Variants of a minibinder against tubulin-specific chaperone A

Target, tubulin-specific chaperone A from Digenea: MTDKRLRTLSINTNVVKRILKEKSKYEEEVVKNTEIYNNKVAAQADEHDIKMARAILDESRMMVPDCQFRLTKAIKELESAAEECEEFRDTEEYKQAECLLQECLNTSS

Starting binder, 78 residues: GIQKYIELVEKIGEISKDEGLSEEELGEILAKIRPVRKQIVAMYSKTKDKRYADLFLELIAIYLKLMNQKFKLMAANQ

Structure prediction before any mutation:
Amino acid sequence: MTDKRLRTLSINTNVVKRILKEKSKYEEEVVKNTEIYNNKVAAQADEHDIKMARAILDESRMMVPDCQFRLTKAIKELESAAEECEEFRDTEEYKQAECLLQECLNTSS
Amino acid sequence: GIQKYIELVEKIGEISKDEGLSEEELGEILAKIRPVRKQIVAMYSKTKDKRYADLFLELIAIYLKLMNQKFKLMAANQ
């Protein structure tokens, strides 16, 4: 039915897309949690509320580099899968994978 | 009540003392901590019982420690 290499290429493409979405989500959470923390400090909120808001912020800050490590590995796997699919250059799966790889290069690893 | 969360955080703390955990083992433990953390935050918001806040802060300290251990392993394997 579909060549195994092309199927692997599609799977790795989707993995990279998912991790990019996760990273973007956590980047947004860091912004939101920074605002929450700053607002609680400025309002002189209860000490426990401020400590909890800071801890939540610190957690979200660490999720971004975690996603970046996972993304770097997933990109290498996608590159390897694309190399095995040179004869499928005209397929939509290959075009999407190459487009995604180009986007990842332009964002400066 | 709060007793089940105290026991969970204590067990997680005992596991966190193992400095020989692999990157995979650390990832599995961190994934299991996340729902416990969310439940404790919800209980503090609902009850305003400061014991939940203290428990949350203890759990997050452990979580951040384990995350740092994971990052050291990941950086070493780059």

The site was a mostly helical face of the target. Its nonpolar residues M52, A55, I56, M62, M63 and F69 lay among the acidic D46, D49, D58, E59 and D66. The binder met it mainly with helix 3, supported by helix 2. Every statement about binding here comes from a prediction of the interface, with structures and outcomes alike computed rather than measured. Each trial changed the reference, meaning the best design up to that point.

1. L64K replaced a helix 3 leucine that rested against target D58 and M62. Introducing it was predicted to raise binding, and the variant became the reference. The lysine kept both contacts and added a salt bridge to D58. It probably suited this spot because its hydrocarbon stem could cover the methionine while its charged tip reached the acid.

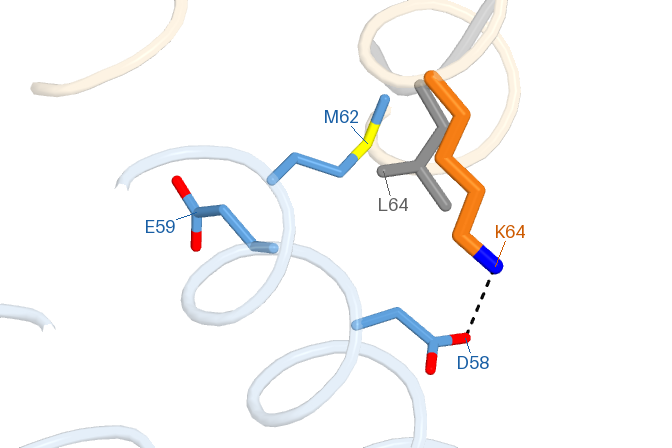
L64K beside target D58, E59 and M62, with the old side chain gray, the new one orange and target residues blue. Throughout, dashed lines are the polar contacts of just the one model drawn; the discussion ignores those that don't recur across predictions.

2. K70Q changed the helix 3 lysine that formed a salt bridge with target D66. For this binder, the change hindered predicted binding and was dropped. The glutamine found no stable partner and the binder shifted, bringing its R34 near target D66 and the like-charged target R70. Helix 3 lost contacts with target K51, A55 and E59, suggesting that the original bridge helped hold it in register.

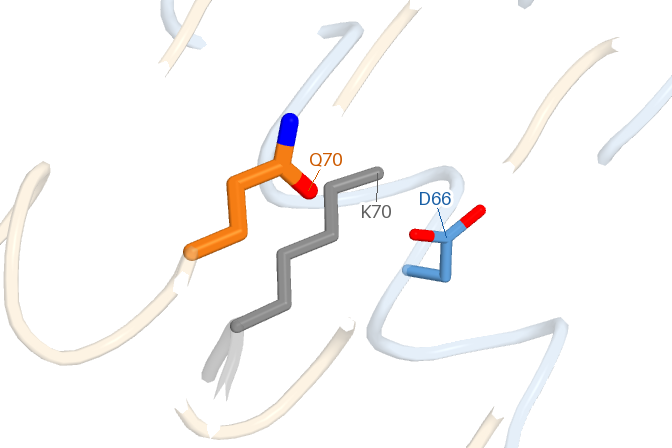
K70Q shown with target D66.

3. K50R exchanged a helix 3 lysine that paired with target D46 and leaned on target H48. The computed effect was that binding got neither stronger nor weaker, so K50 stayed. Arginine made the same contacts, while binder R34 gained a bridge to target E29. Either positive side chain appeared to serve.

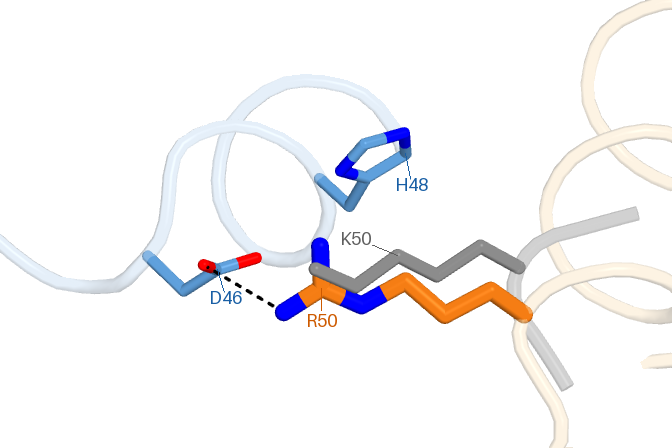
K50R shown with target D46 and H48.

4. N68R altered a helix 3 asparagine that only grazed target M62. It seemed to leave modelled affinity about where it was, and the reference stood. The arginine also just brushed M62 and formed no salt bridge, so its charge presumably had little to offer.

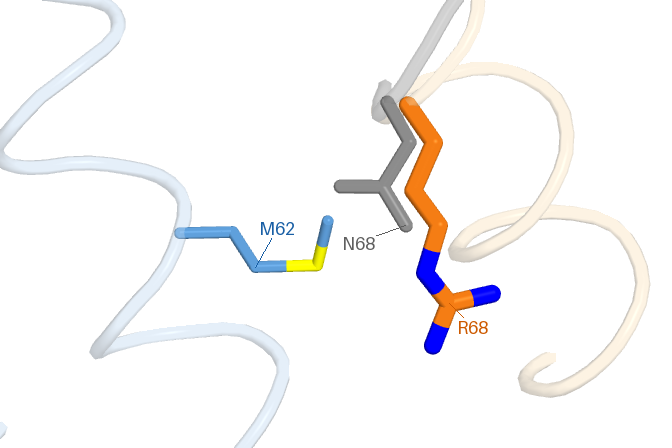
N68R shown with target M62.

5. Y63F removed the hydroxyl from a helix 3 tyrosine lying against target E59 and M63. Introducing it was expected to raise binding, and it joined L64K in the reference. The phenylalanine held those contacts and also reached target M62. A wholly nonpolar ring probably sat more comfortably beside the methionines.

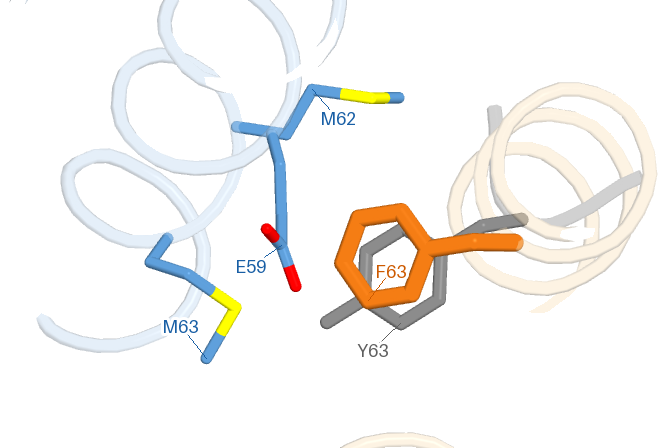
Y63F shown with target E59, M62 and M63.

6. K48R changed a binder loop lysine in marginal contact with target D49. For this binder, the change was modelled as binding-neutral and was not kept. The arginine did form a salt bridge with D49. A pair at the rim may gain little over the interactions that both charges already have with water.

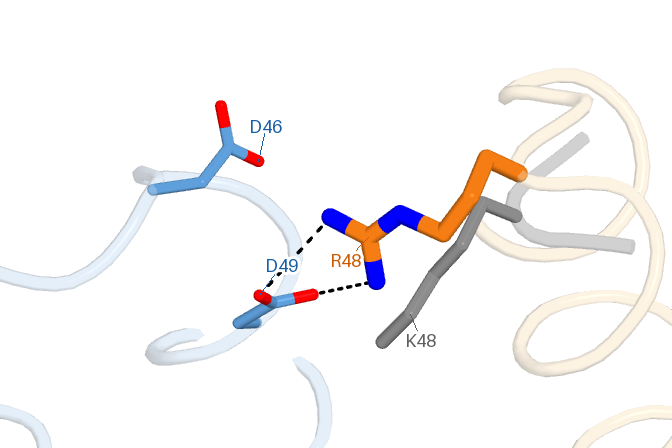
K48R shown with target D46 and D49.

7. I60K replaced a helix 3 isoleucine seated on target A55. The predicted effect was that binding got weaker, so I60 remained. The lysine touched target A55, D58 and E59 and bridged to D58, but binder K64 lost its hold on that aspartate. The new charge probably competed for an acid that was already paired, while giving up a good nonpolar match for the alanine.

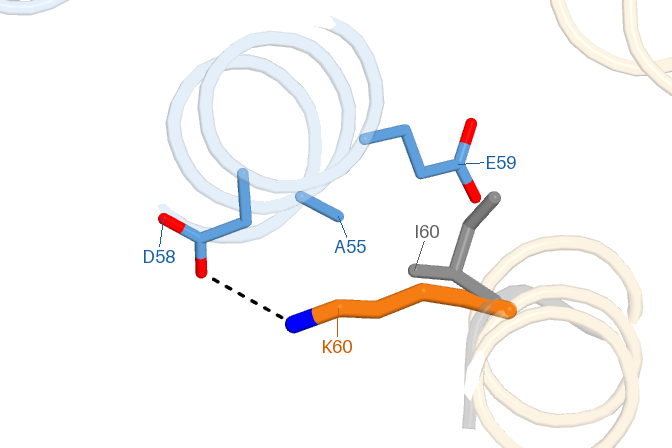
I60K shown with target A55, D58 and E59.

8. L57V shortened a helix 3 leucine that lay against target K51. It appeared to leave computed affinity unchanged and was set aside. Valine still reached K51, and binder D54 traded its hydrogen bond to target H48 for a bridge to that lysine. The smaller nonpolar side chain was apparently enough.

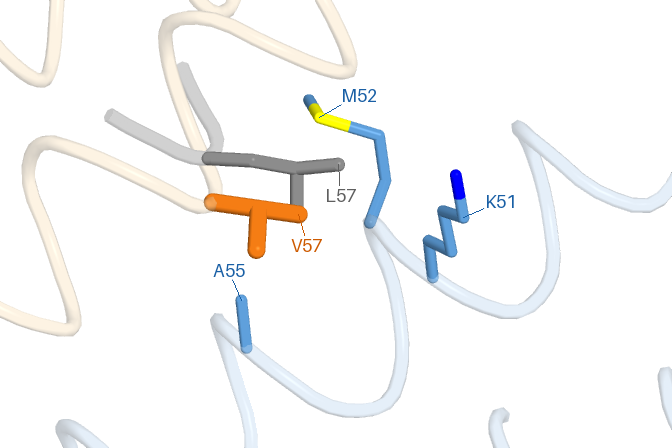
L57V shown with target K51, M52 and A55.

9. N68L returned to the helix 3 asparagine at the fringe of target M62. Introducing it was predicted to leave binding intact, and N68 was retained. Leucine settled more closely against M62. With asparagine, arginine and leucine all faring alike, this position probably contributed little.

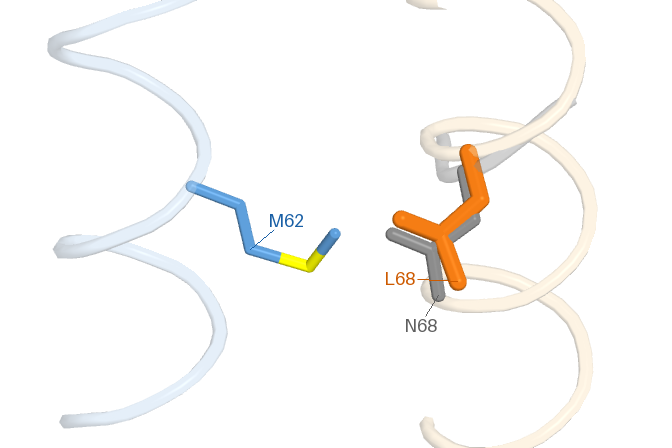
N68L shown with target M62.

10. R37L replaced a helix 2 arginine that lay along target E59 and formed a salt bridge with it. For this binder, the change was binding-neutral in the prediction, and the reference held. Leucine scarcely reached E59, while binder R34 and V41 picked up contacts with target M63 and I56, respectively. Either these made up for the bridge or it had been worth little.

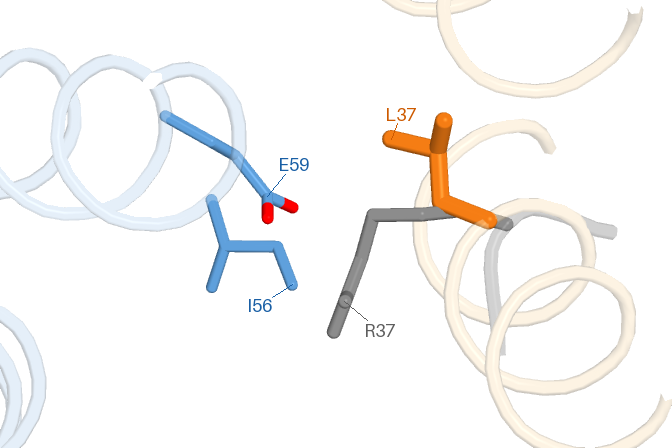
R37L shown with target I56 and E59.

11. Q78M changed the binder's last residue, a loop glutamine resting on target F69. The expected effect was neither stronger nor weaker binding, so Q78 stayed. Methionine kept that contact and extended to target T72. Chain ends tend to be mobile, which may have limited the value of the extra packing.

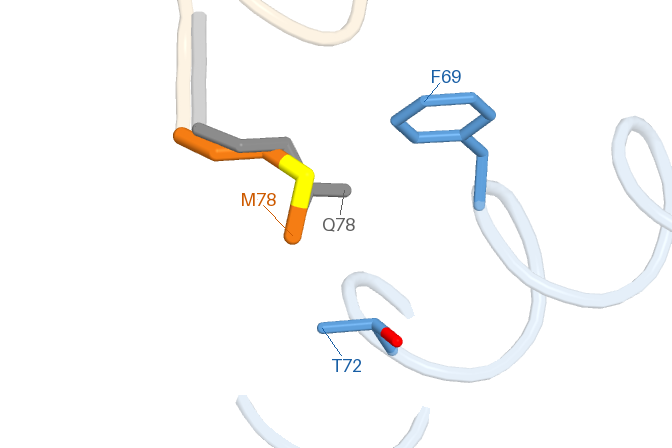
Q78M shown with target F69 and T72.

12. K64S replaced the helix 3 lysine that covered target M62 and bridged to target D58. It seemed to leave predicted affinity lower, and K64 was kept. Serine lost D58 and only skimmed M62, and binder F63 also came away from that methionine. Together with the leucine comparison, this suggested that the position benefited from both reach and positive charge.

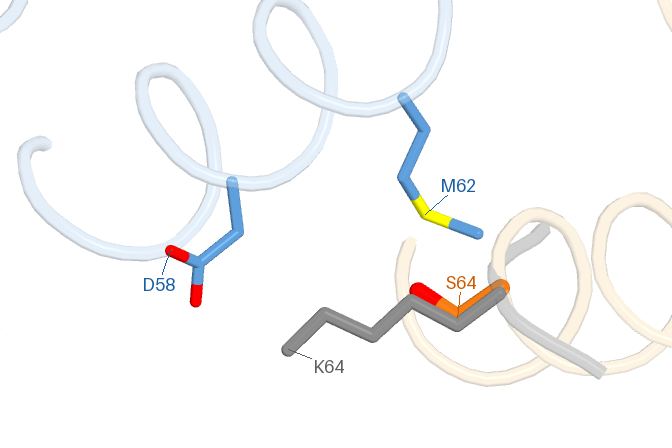
K64S shown with target D58 and M62.

13. M67R changed a helix 3 methionine nestled against target M62 and D66. Introducing it was predicted to lower binding sharply, and it was discarded. The arginine still touched M62, hydrogen-bonded to its backbone and bridged to D66, but binder F71 lost contact with M62 and binder K64 loosened against target D58. Placing a charge in this nonpolar cluster probably cost more than the new polar bonds repaid.

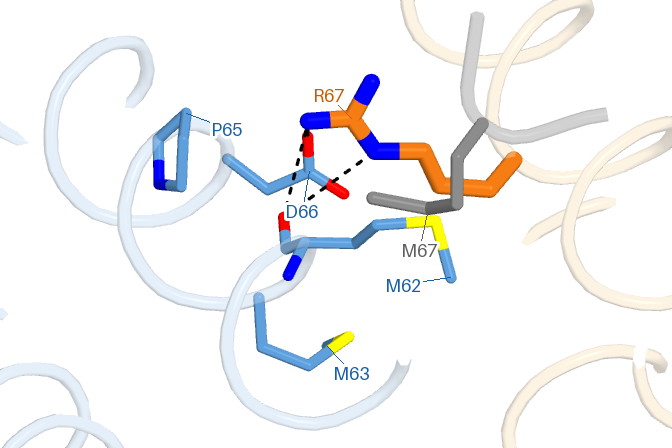
M67R shown with target M62, M63, P65 and D66.

14. F63H replaced the helix 3 phenylalanine that spanned target E59, M62 and M63. For this binder, the change greatly hindered modelled binding, so F63 remained. Histidine made only glancing contact with E59 and M63, and binder K64 lost its bridge to target D58. The smaller, more polar ring seemed unable to fill a patch that tyrosine and, better still, phenylalanine had covered.

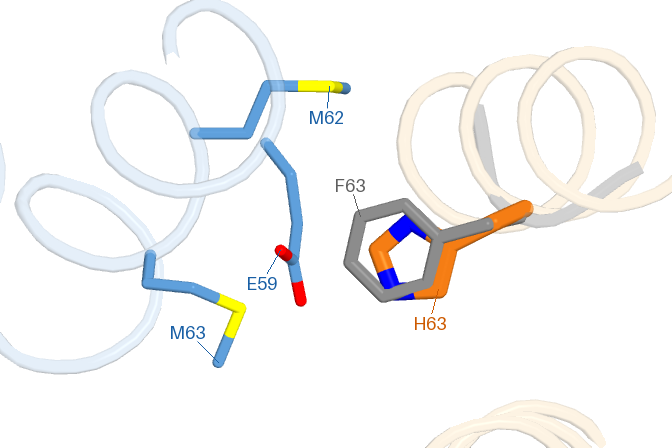
F63H shown with target E59, M62 and M63.

15. K70Y put an aromatic ring in place of the helix 3 lysine paired with target D66. The computed effect was that binding got much weaker, and the reference stood. Tyrosine hardly met D66, and binder F71 slipped off target M62. As with glutamine, loss of the charge pair was the likely cause, perhaps compounded here by the ring's bulk.

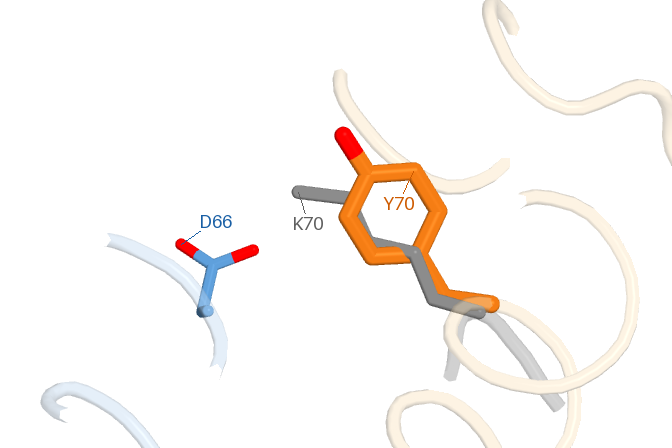
K70Y shown with target D66.

16. V41L enlarged a helix 2 valine just within reach of target M52 and I56. It appeared to leave modelled affinity where it was and was not carried forward. Leucine engaged those residues no more firmly, which may explain the result. Small gains and losses of packing along helix 3 had no evident net effect.

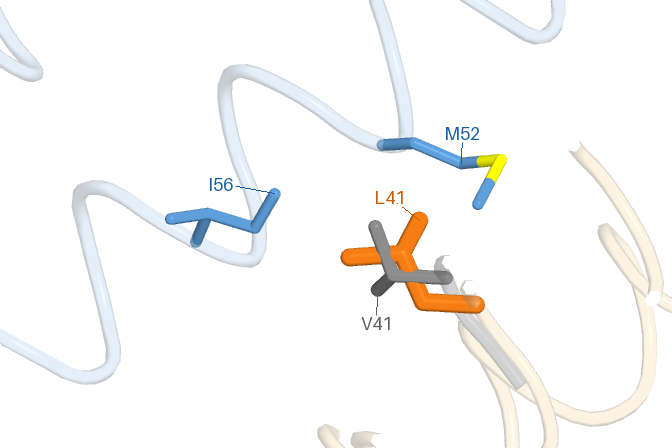
V41L shown with target M52 and I56.

17. F56V replaced a helix 3 phenylalanine that lay across target M52, A55 and I56. Introducing it was predicted to raise binding, and the variant became the reference. Valine touched only M52, while on helix 2, binder R34 gained packing against target E59 and M63, and binder R37 against target I56. Removing the ring may have let helix 2 settle closer, but other contacts were lost, and the contacts alone did not fully explain the gain.

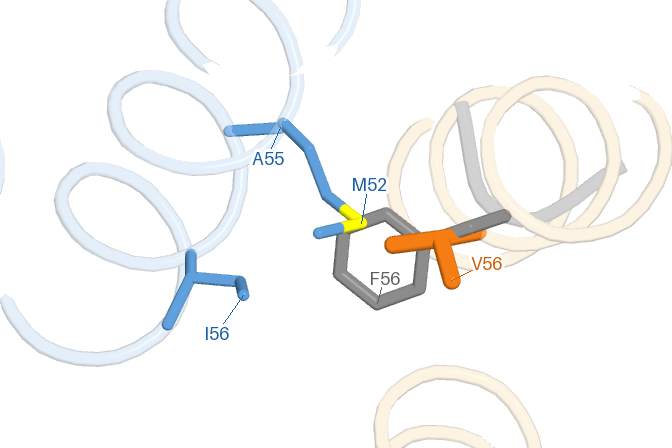
F56V shown with target M52, A55 and I56.

The best design of the series carried F56V, Y63F and L64K. It ranked far above the start in predicted binding, and its interface was modelled with confidence.

Final binder: GIQKYIELVEKIGEISKDEGLSEEELGEILAKIRPVRKQIVAMYSKTKDKRYADLVLELIAIFKKLMNQKFKLMAANQ

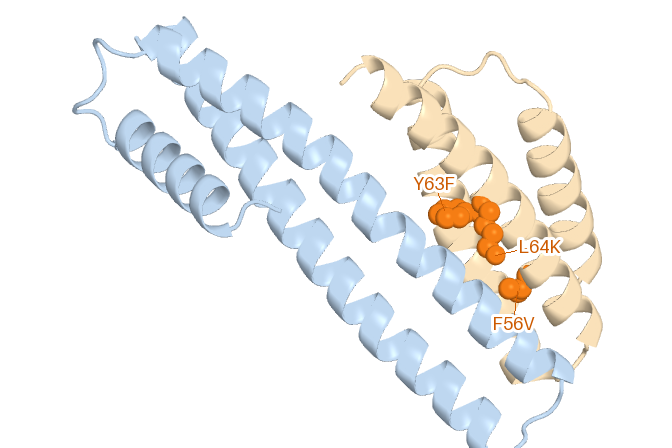
The whole final complex, with the target pale blue, the binder pale orange and the side chains that differ from the start as orange spheres.

The predictions favored a binder helix that covered target M62, M63 and F69 with nonpolar side chains and met the neighboring acids with lysines. On the binder, that meant phenylalanine at 63, methionine at 67, and lysines at 64 and 70 to pair with target D58 and D66. Near target M52 and A55, they favored modest aliphatic side chains, valine at binder position 56 and isoleucine at 60. Binder Y44, F71 and M74 also lay in the interface but were never varied, so their needs remained untested.

Binder positions 37, 41, 48, 50, 57, 68 and 78 tolerated the changes tried, and added contacts there brought no predicted gain. The predictions disfavored a positive charge at 60 or 67, even when it formed a salt bridge. They also weighed against an uncharged residue at 70, a smaller polar residue at 63 or 64, and a bulky ring at 56.